# A minibinder against a bacterial DUF86 protein

An arginine projects from a helix of the target, a bacterial DUF86 domain-containing protein, and the starting minibinder surrounds it with a tyrosine, a tryptophan and a glutamate. Every structure and outcome here is computed, and none rests on a binding measurement.

Target sequence: MLRDAESLIDIYDSAQLILSYCEDLDRDALRDNVEKQDAILRRIIIIGEATKRLSPAFRTKNNQIPWREIAGMRDMVVHEYDNVNLQEVWKVVTEDLPQLLRNIEPLLPSKPD

Starting binder: SLWNPSPEFKETARELAAYLKENLTEEQQERLAAGEDPPEDMEALKRALAAMPPDKLERVKEVAGYDKGMVGYMISYALWEIVYGQ

Here is the predicted structure of the unmutated complex.
Amino acid sequence: MLRDAESLIDIYDSAQLILSYCEDLDRDALRDNVEKQDAILRRIIIIGEATKRLSPAFRTKNNQIPWREIAGMRDMVVHEYDNVNLQEVWKVVTEDLPQLLRNIEPLLPSKPD
Amino acid sequence: SLWNPSPEFKETARELAAYLKENLTEEQQERLAAGEDPPEDMEALKRALAAMPPDKLERVKEVAGYDKGMVGYMISYALWEIVYGQ
Repeated sequence: MLRDAESLIDIYDSAQLILSYCEDLDRDALRDNVEKQDAILRRIIIIGEATKRLSPAFRTKNNQIPWREIAGMRDMVVHEYDNVNLQEVWKVVTEDLPQLLRNIEPLLPSKPD
Repeated sequence: SLWNPSPEFKETARELAAYLKENLTEEQQERLAAGEDPPEDMEALKRALAAMPPDKLERVKEVAGYDKGMVGYMISYALWEIVYGQ
């Protein structure tokens, strides 16, 4: 479905941007870099919004991806921005985001390079 | 991590979902799960949470580590469970 394909591209692109923002960081450097914090949190919000736009059927078919958790994190960031635990953000970026990219990549619309 | 929550978190979130399902309208559940967050629906959510049996509300807070962000995360997770869970 075209709508799902656009949302998947948004998820993929934003996830790759987060990894690029963190390429030369460690957890302590992230704590001290408000610009990077805001950029990462903005992309987490975009990923969560795109997740919510996916059709329910698409999410059910691809339930190896933690859609509920991704959407819930977006809501936490939006509603509790000043209370976001950066250690938890760091864990998602380093431990879960690469797996999200691996799982999303085969689902992207077919497009020659 | 937040994208791999504990079994205890998931169990507590399902109990919260059952409570919210009975204390919000279906339309409120759908709008809140979608992230639309109209002020009336947000207020209804706050009233429903304030009316929870105190021991259940305390369990939510305890499992969330008394962290406001984690409480909010569990609420969102629960709303998704209502609307999209099986």

That arginine is target R68. The binder lays its fifth helix along target residues 68 to 76, while its N-terminal loop reaches a largely hydrophobic patch around target I70, M73 and V92. Mutations always refer to the binder, and each variant is compared with the current lead, initially the starting design.

## The fifth helix and the flanking loops

The first variant is K68A/S76E. In the fifth helix, binder K68 only grazes target E80 and N83, while S76 rests against target G72 and D75. The pair is predicted to be deleterious, and no reliable pose emerges. A glutamate could crowd this spot and repel target D75, though the loss of the lysine may also contribute.

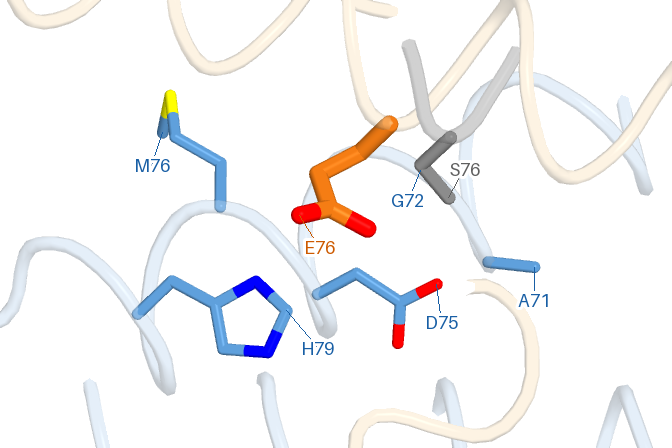
S76E near target G72, D75 and M76, with the old side chain gray, the new one orange and target residues blue. Here and below, any dashes link polar atoms that lie close in one sampled model; the description keeps to bonds found in a majority of the models.

L2A/Y84H shortens an N-terminal leucine lying on target M73, M76 and E88, and replaces a fifth-helix tyrosine that brushes target R59. The calculation finds little difference. Binder A2 trades the packing for a backbone hydrogen bond to target E88, and H84 stays marginal. New contacts from binder S1 to target K91 and binder D67 to target N85 may compensate.

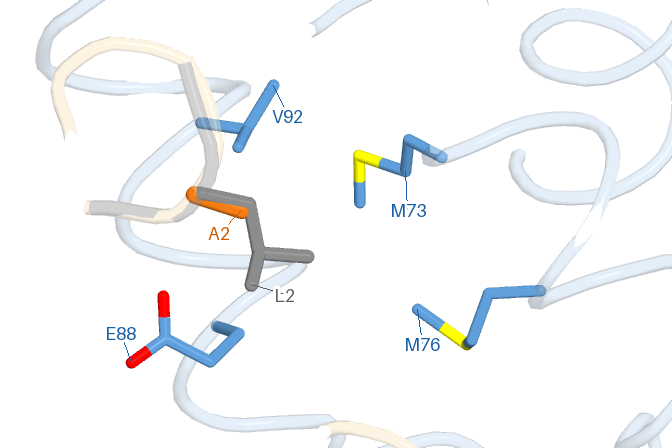
L2A beside target M73, M76, E88 and V92.

G69V/Y73N alters two fifth-helix residues: a glycine at the fringe of target M76, E80 and N83, and a tyrosine covering target E69, G72, M73 and M76. It comes out behind in the prediction, without a dependable binding mode. Asparagine probably cannot replace the ring's broad surface, and valine may fit poorly, but the effects cannot be separated.

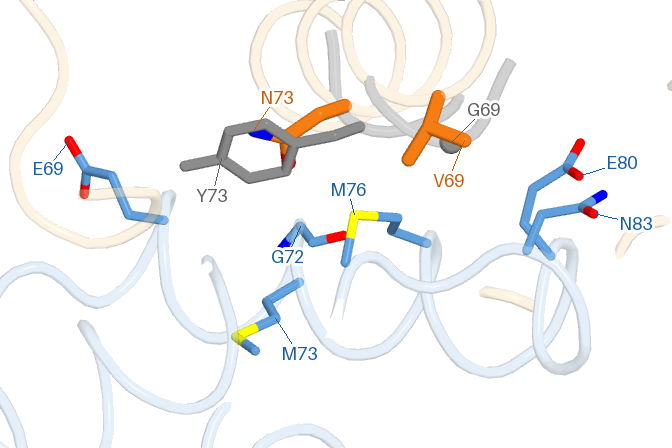
Y73N and G69V with target E69, G72, M73, M76, E80 and N83.

K68W puts a large ring in place of the lysine skirting target E80 and N83. It is predicted to be neutral. The tryptophan only grazes target E80, suggesting that this position needs no positive charge and gains little from bulk.

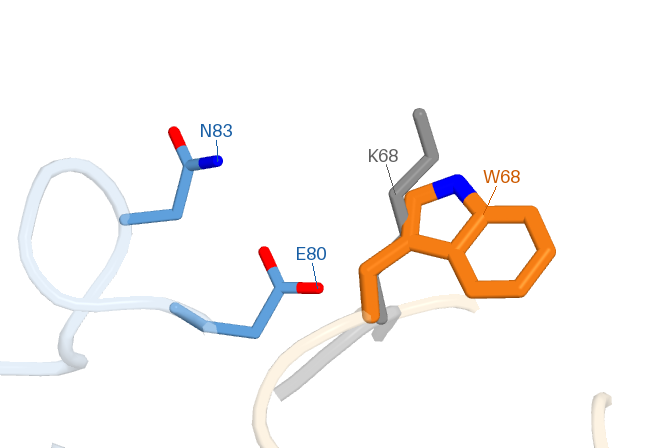
K68W near target E80 and N83.

G85A adds a methyl group in the binder's C-terminal loop, where the glycine has a glancing contact with target R68. The calculation has no clear preference. Alanine sits just as loosely, apparently too peripheral to add useful packing.

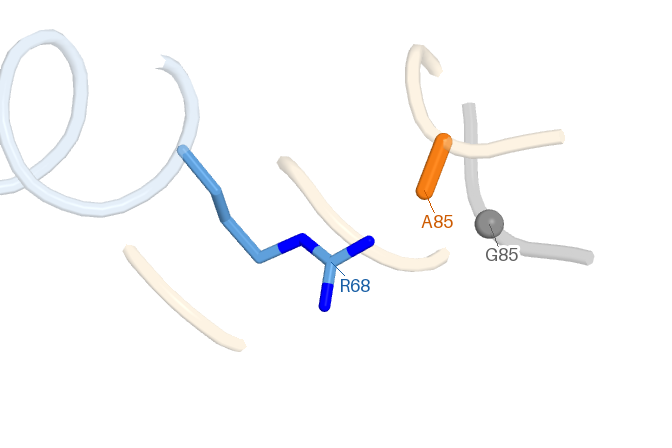
G85A beside target R68.

S76D changes only the serine resting on target G72 and D75. This variant is expected to be a weaker binder, and its placement becomes uncertain. With S76E in mind, the likely problem is a carboxylate pressed close to target D75.

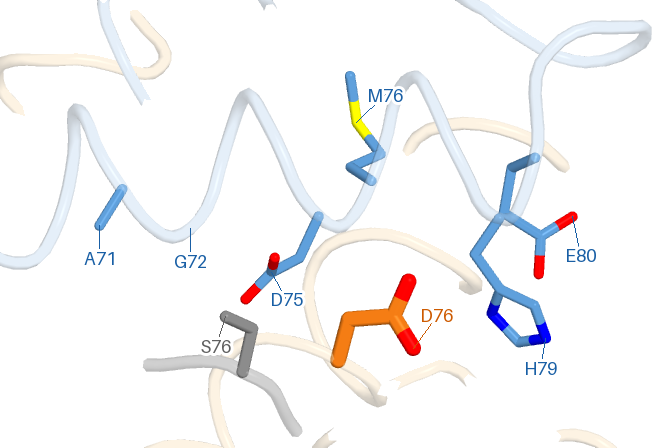
S76D facing target G72, D75 and their neighbors.

W3G/E81W removes the N-terminal ring that spans target E69, I70, M73, V92, D96, L97 and L100, and replaces the fifth-helix glutamate that forms a salt bridge with target R68. The calculation strongly disfavors it and yields no trustworthy pose. Glycine would leave the hydrophobic patch uncovered, and tryptophan may be too bulky beside the arginine. Either or both could be responsible.

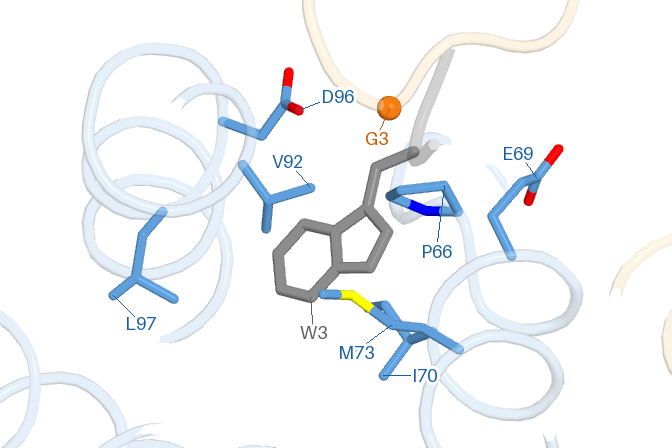
W3G, superimposed on the earlier design's pose, with target I70, M73, V92 and nearby residues.

D67Y sits in the loop before the fifth helix, where the aspartate makes only passing contact with target N83. It comes out behind in the prediction, with no well-defined pose. So faint a starting contact does not explain this, although a large ring might disturb the loop.

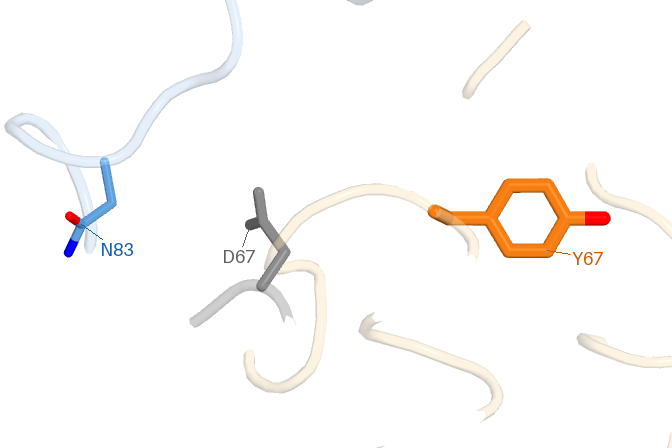
D67Y, superimposed on the earlier design's pose, near target N83.

## Around target K52, R59 and E69

A34K/S76T combines a second-helix alanine that skims target K52 with the serine on target G72 and D75. The result is predicted to be neutral. Binder T76 keeps the packing and hydrogen-bonds to target D75, consistent with a preference for a small hydroxyl residue. A backbone bond to target K52 simply shifts from binder A33 to K34, and binder Y73 loses contact with target M73.

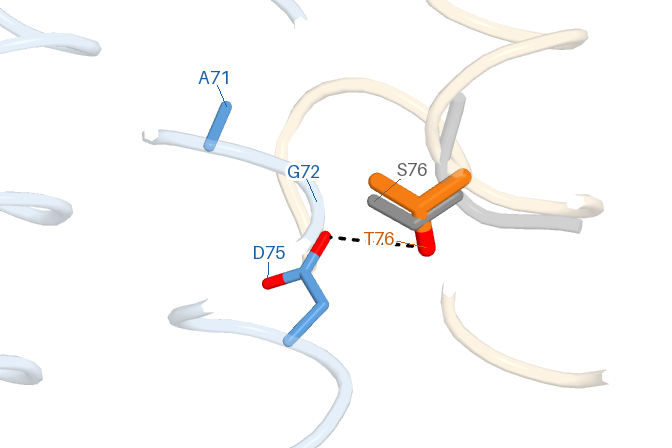
S76T with target A71, G72 and D75.

M74P/W80D changes two fifth-helix residues. Binder M74 has no persistent target contact, whereas W80 lies against target K52, R59, R68 and A71. The calculation disfavors the pair and cannot place the binder with confidence. Proline removes a backbone hydrogen-bond donor and could distort the helix, so this says little about the aspartate alone.

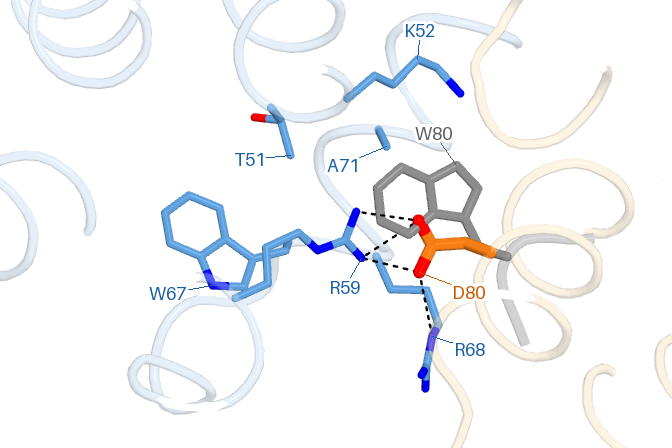
W80D among target K52, R59, W67, R68 and A71.

K10V replaces a first-helix lysine that just reaches target E69. It comes out level in the prediction. Valine makes no steady target contact, while binder K68 now settles against target E80. The original contact was probably too slight to matter.

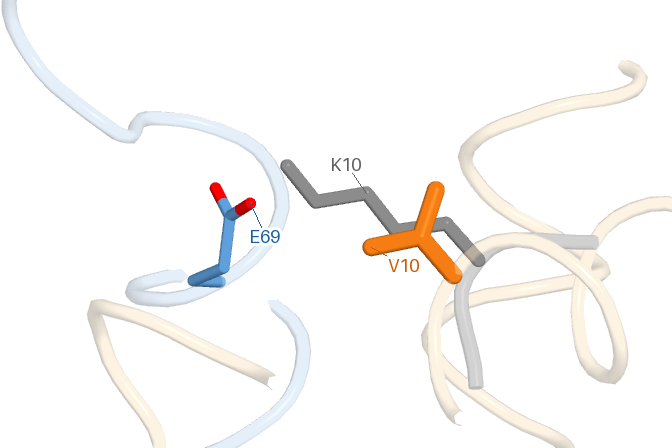
K10V near target E69.

## The hydrophobic patch and the loop contacts

W3L/D67N shrinks the tryptophan on the patch around target I70 and M73, and neutralizes the aspartate grazing target N83. The variant comes out far ahead in the prediction and becomes the current lead. Binder L3 retains target E69, I70, M73 and D96, and N67 hydrogen-bonds to the backbone of target N83.

Other contacts shift too. Binder L2 leaves target M73 and E88 and forms a backbone bond to target D96, and binder Y73 loses target M73. Target R74 gains a backbone bond from binder G35 and a salt bridge with binder D37. The binder may be seating better overall, but neither mutation can claim sole credit.

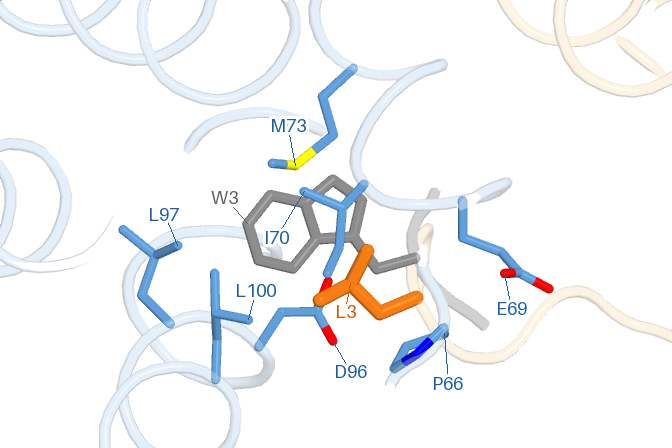
W3L against target E69, I70, M73, D96 and surrounding residues.

D37E/Y77F lengthens the loop aspartate that engages target R74 and H79, close to the like charge of target D75. It also strips the hydroxyl from the fifth-helix tyrosine lying on target R68 and E69. The pair is predicted to be strongly deleterious. Binder E37 keeps its salt bridge and hydrogen bond and F77 keeps its packing, but binder residues 37 and M42 no longer pack on target H79. The backbone bonds to target R74 and D96 also vanish. The longer acid may displace its loop, though a role for the missing hydroxyl cannot be excluded.

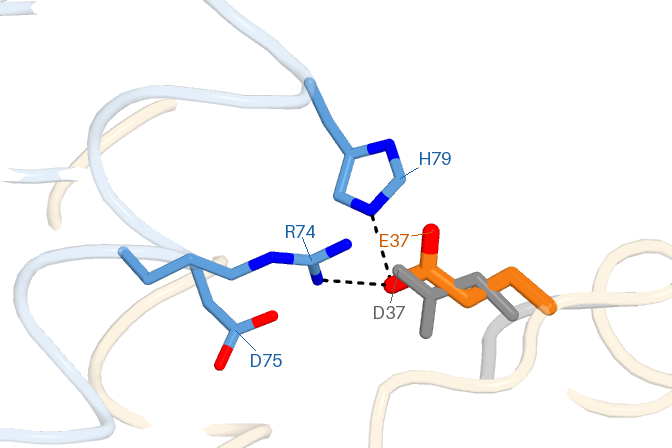
D37E with target R74, D75 and H79.

N67V replaces the asparagine bonded to the backbone of target N83. It is expected to be a much weaker binder. Valine lies against target N85 instead, and although the N-terminal leucines regain some packing, the new links to target R74 and D96 are lost. Since aspartate and tyrosine also accompany poorer predictions, a compact, neutral hydrogen-bonding side chain seems to help position the binder here.

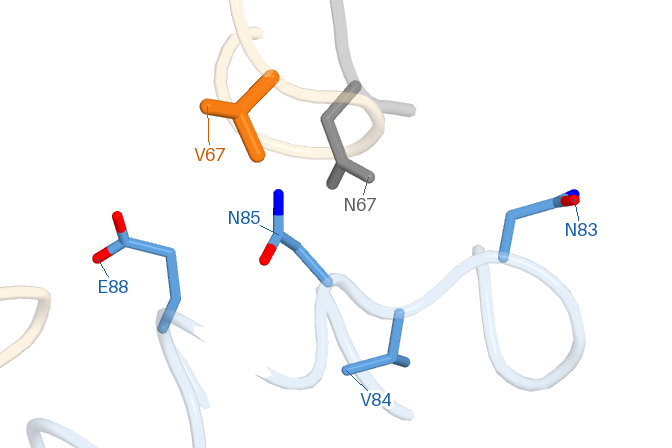
N67V beside target N83, V84, N85 and E88.

## The fifth helix from target H79 to R68

G72Y/E81L adds a ring at a glycine that scarcely reaches target D75, and swaps out the glutamate paired with target R68. The calculation favors this variant, which takes over as the current lead. Binder Y72 packs against target H79 and E80, and L81 against target R68. Binder L2 returns to target M73 and E88, giving up its bond to target D96, while binder M70 and Y73 lose target M76. The new packing plausibly outweighs the lost salt bridge, but each mutation's share is unknown.

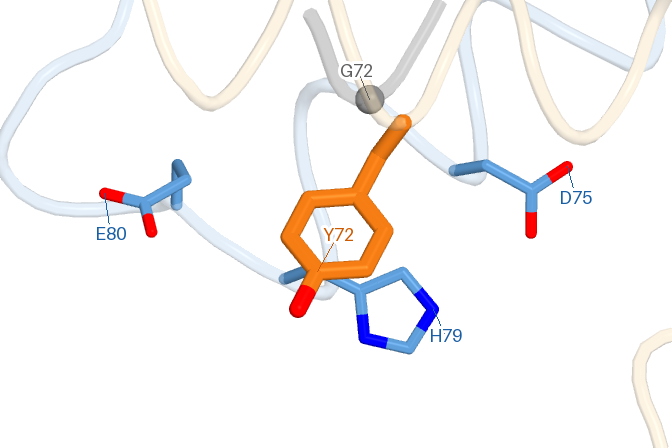
G72Y with target D75, H79 and E80.

W80D, now without the proline, replaces the tryptophan lying on target K52, R59, W67, R68 and A71. It is predicted to be beneficial and becomes the current lead. Binder D80 forms salt bridges with target R59 and R68, and Y84 now packs on target R59. A backbone bond to target R68 passes from binder Q86 to G85. A carboxylate apparently suits these arginines better than a ring does. The earlier result with M74P may therefore reflect the proline, although the surrounding design has also changed.

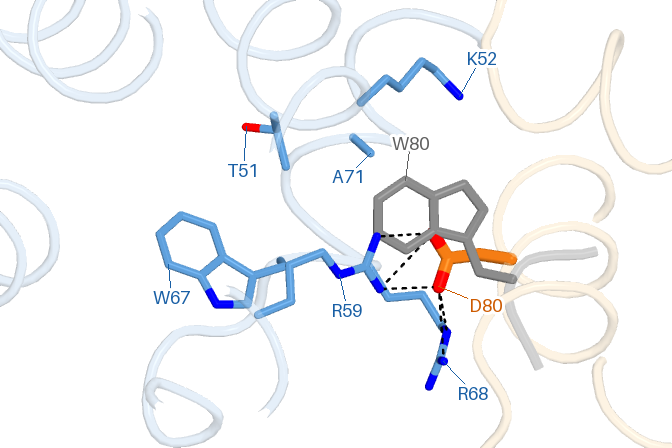
W80D with target R59, R68 and their neighbors.

## What this target wants from a binder

The best design carries W3L/D67N/G72Y/W80D/E81L. It comes out far ahead of the start in the prediction, with a confidently modelled interface.

Final binder: SLLNPSPEFKETARELAAYLKENLTEEQQERLAAGEDPPEDMEALKRALAAMPPDKLERVKEVAGYNKGMVYYMISYALDLIVYGQ

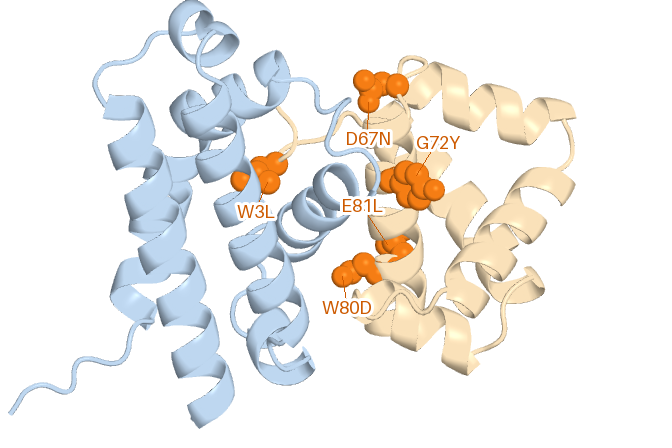
The final complex, with the target pale blue, the binder pale orange and side chains that differ from the start as orange spheres.

The predictions favor an aspartate at binder position 80, between target R59 and R68, with Y77 and L81 packing on the latter. They also favor a neutral amide at binder 67 for the backbone of target N83. Binder 76, facing target D75, is best kept small and hydroxyl-bearing.

Evidence from paired mutations is less certain, but supports leucine at binder 3 on the hydrophobic patch, tyrosines at 72 and 73, and aspartate at 37 for target R74 and H79. Binder positions 2, 10, 34, 68, 84 and 85 tolerate the substitutions made in the neutral variants.

The calculations argue against acids at binder 76 and against valine or tyrosine at 67. More tentatively, they discourage emptying position 3, lengthening the acid at 37 and putting proline within the fifth helix.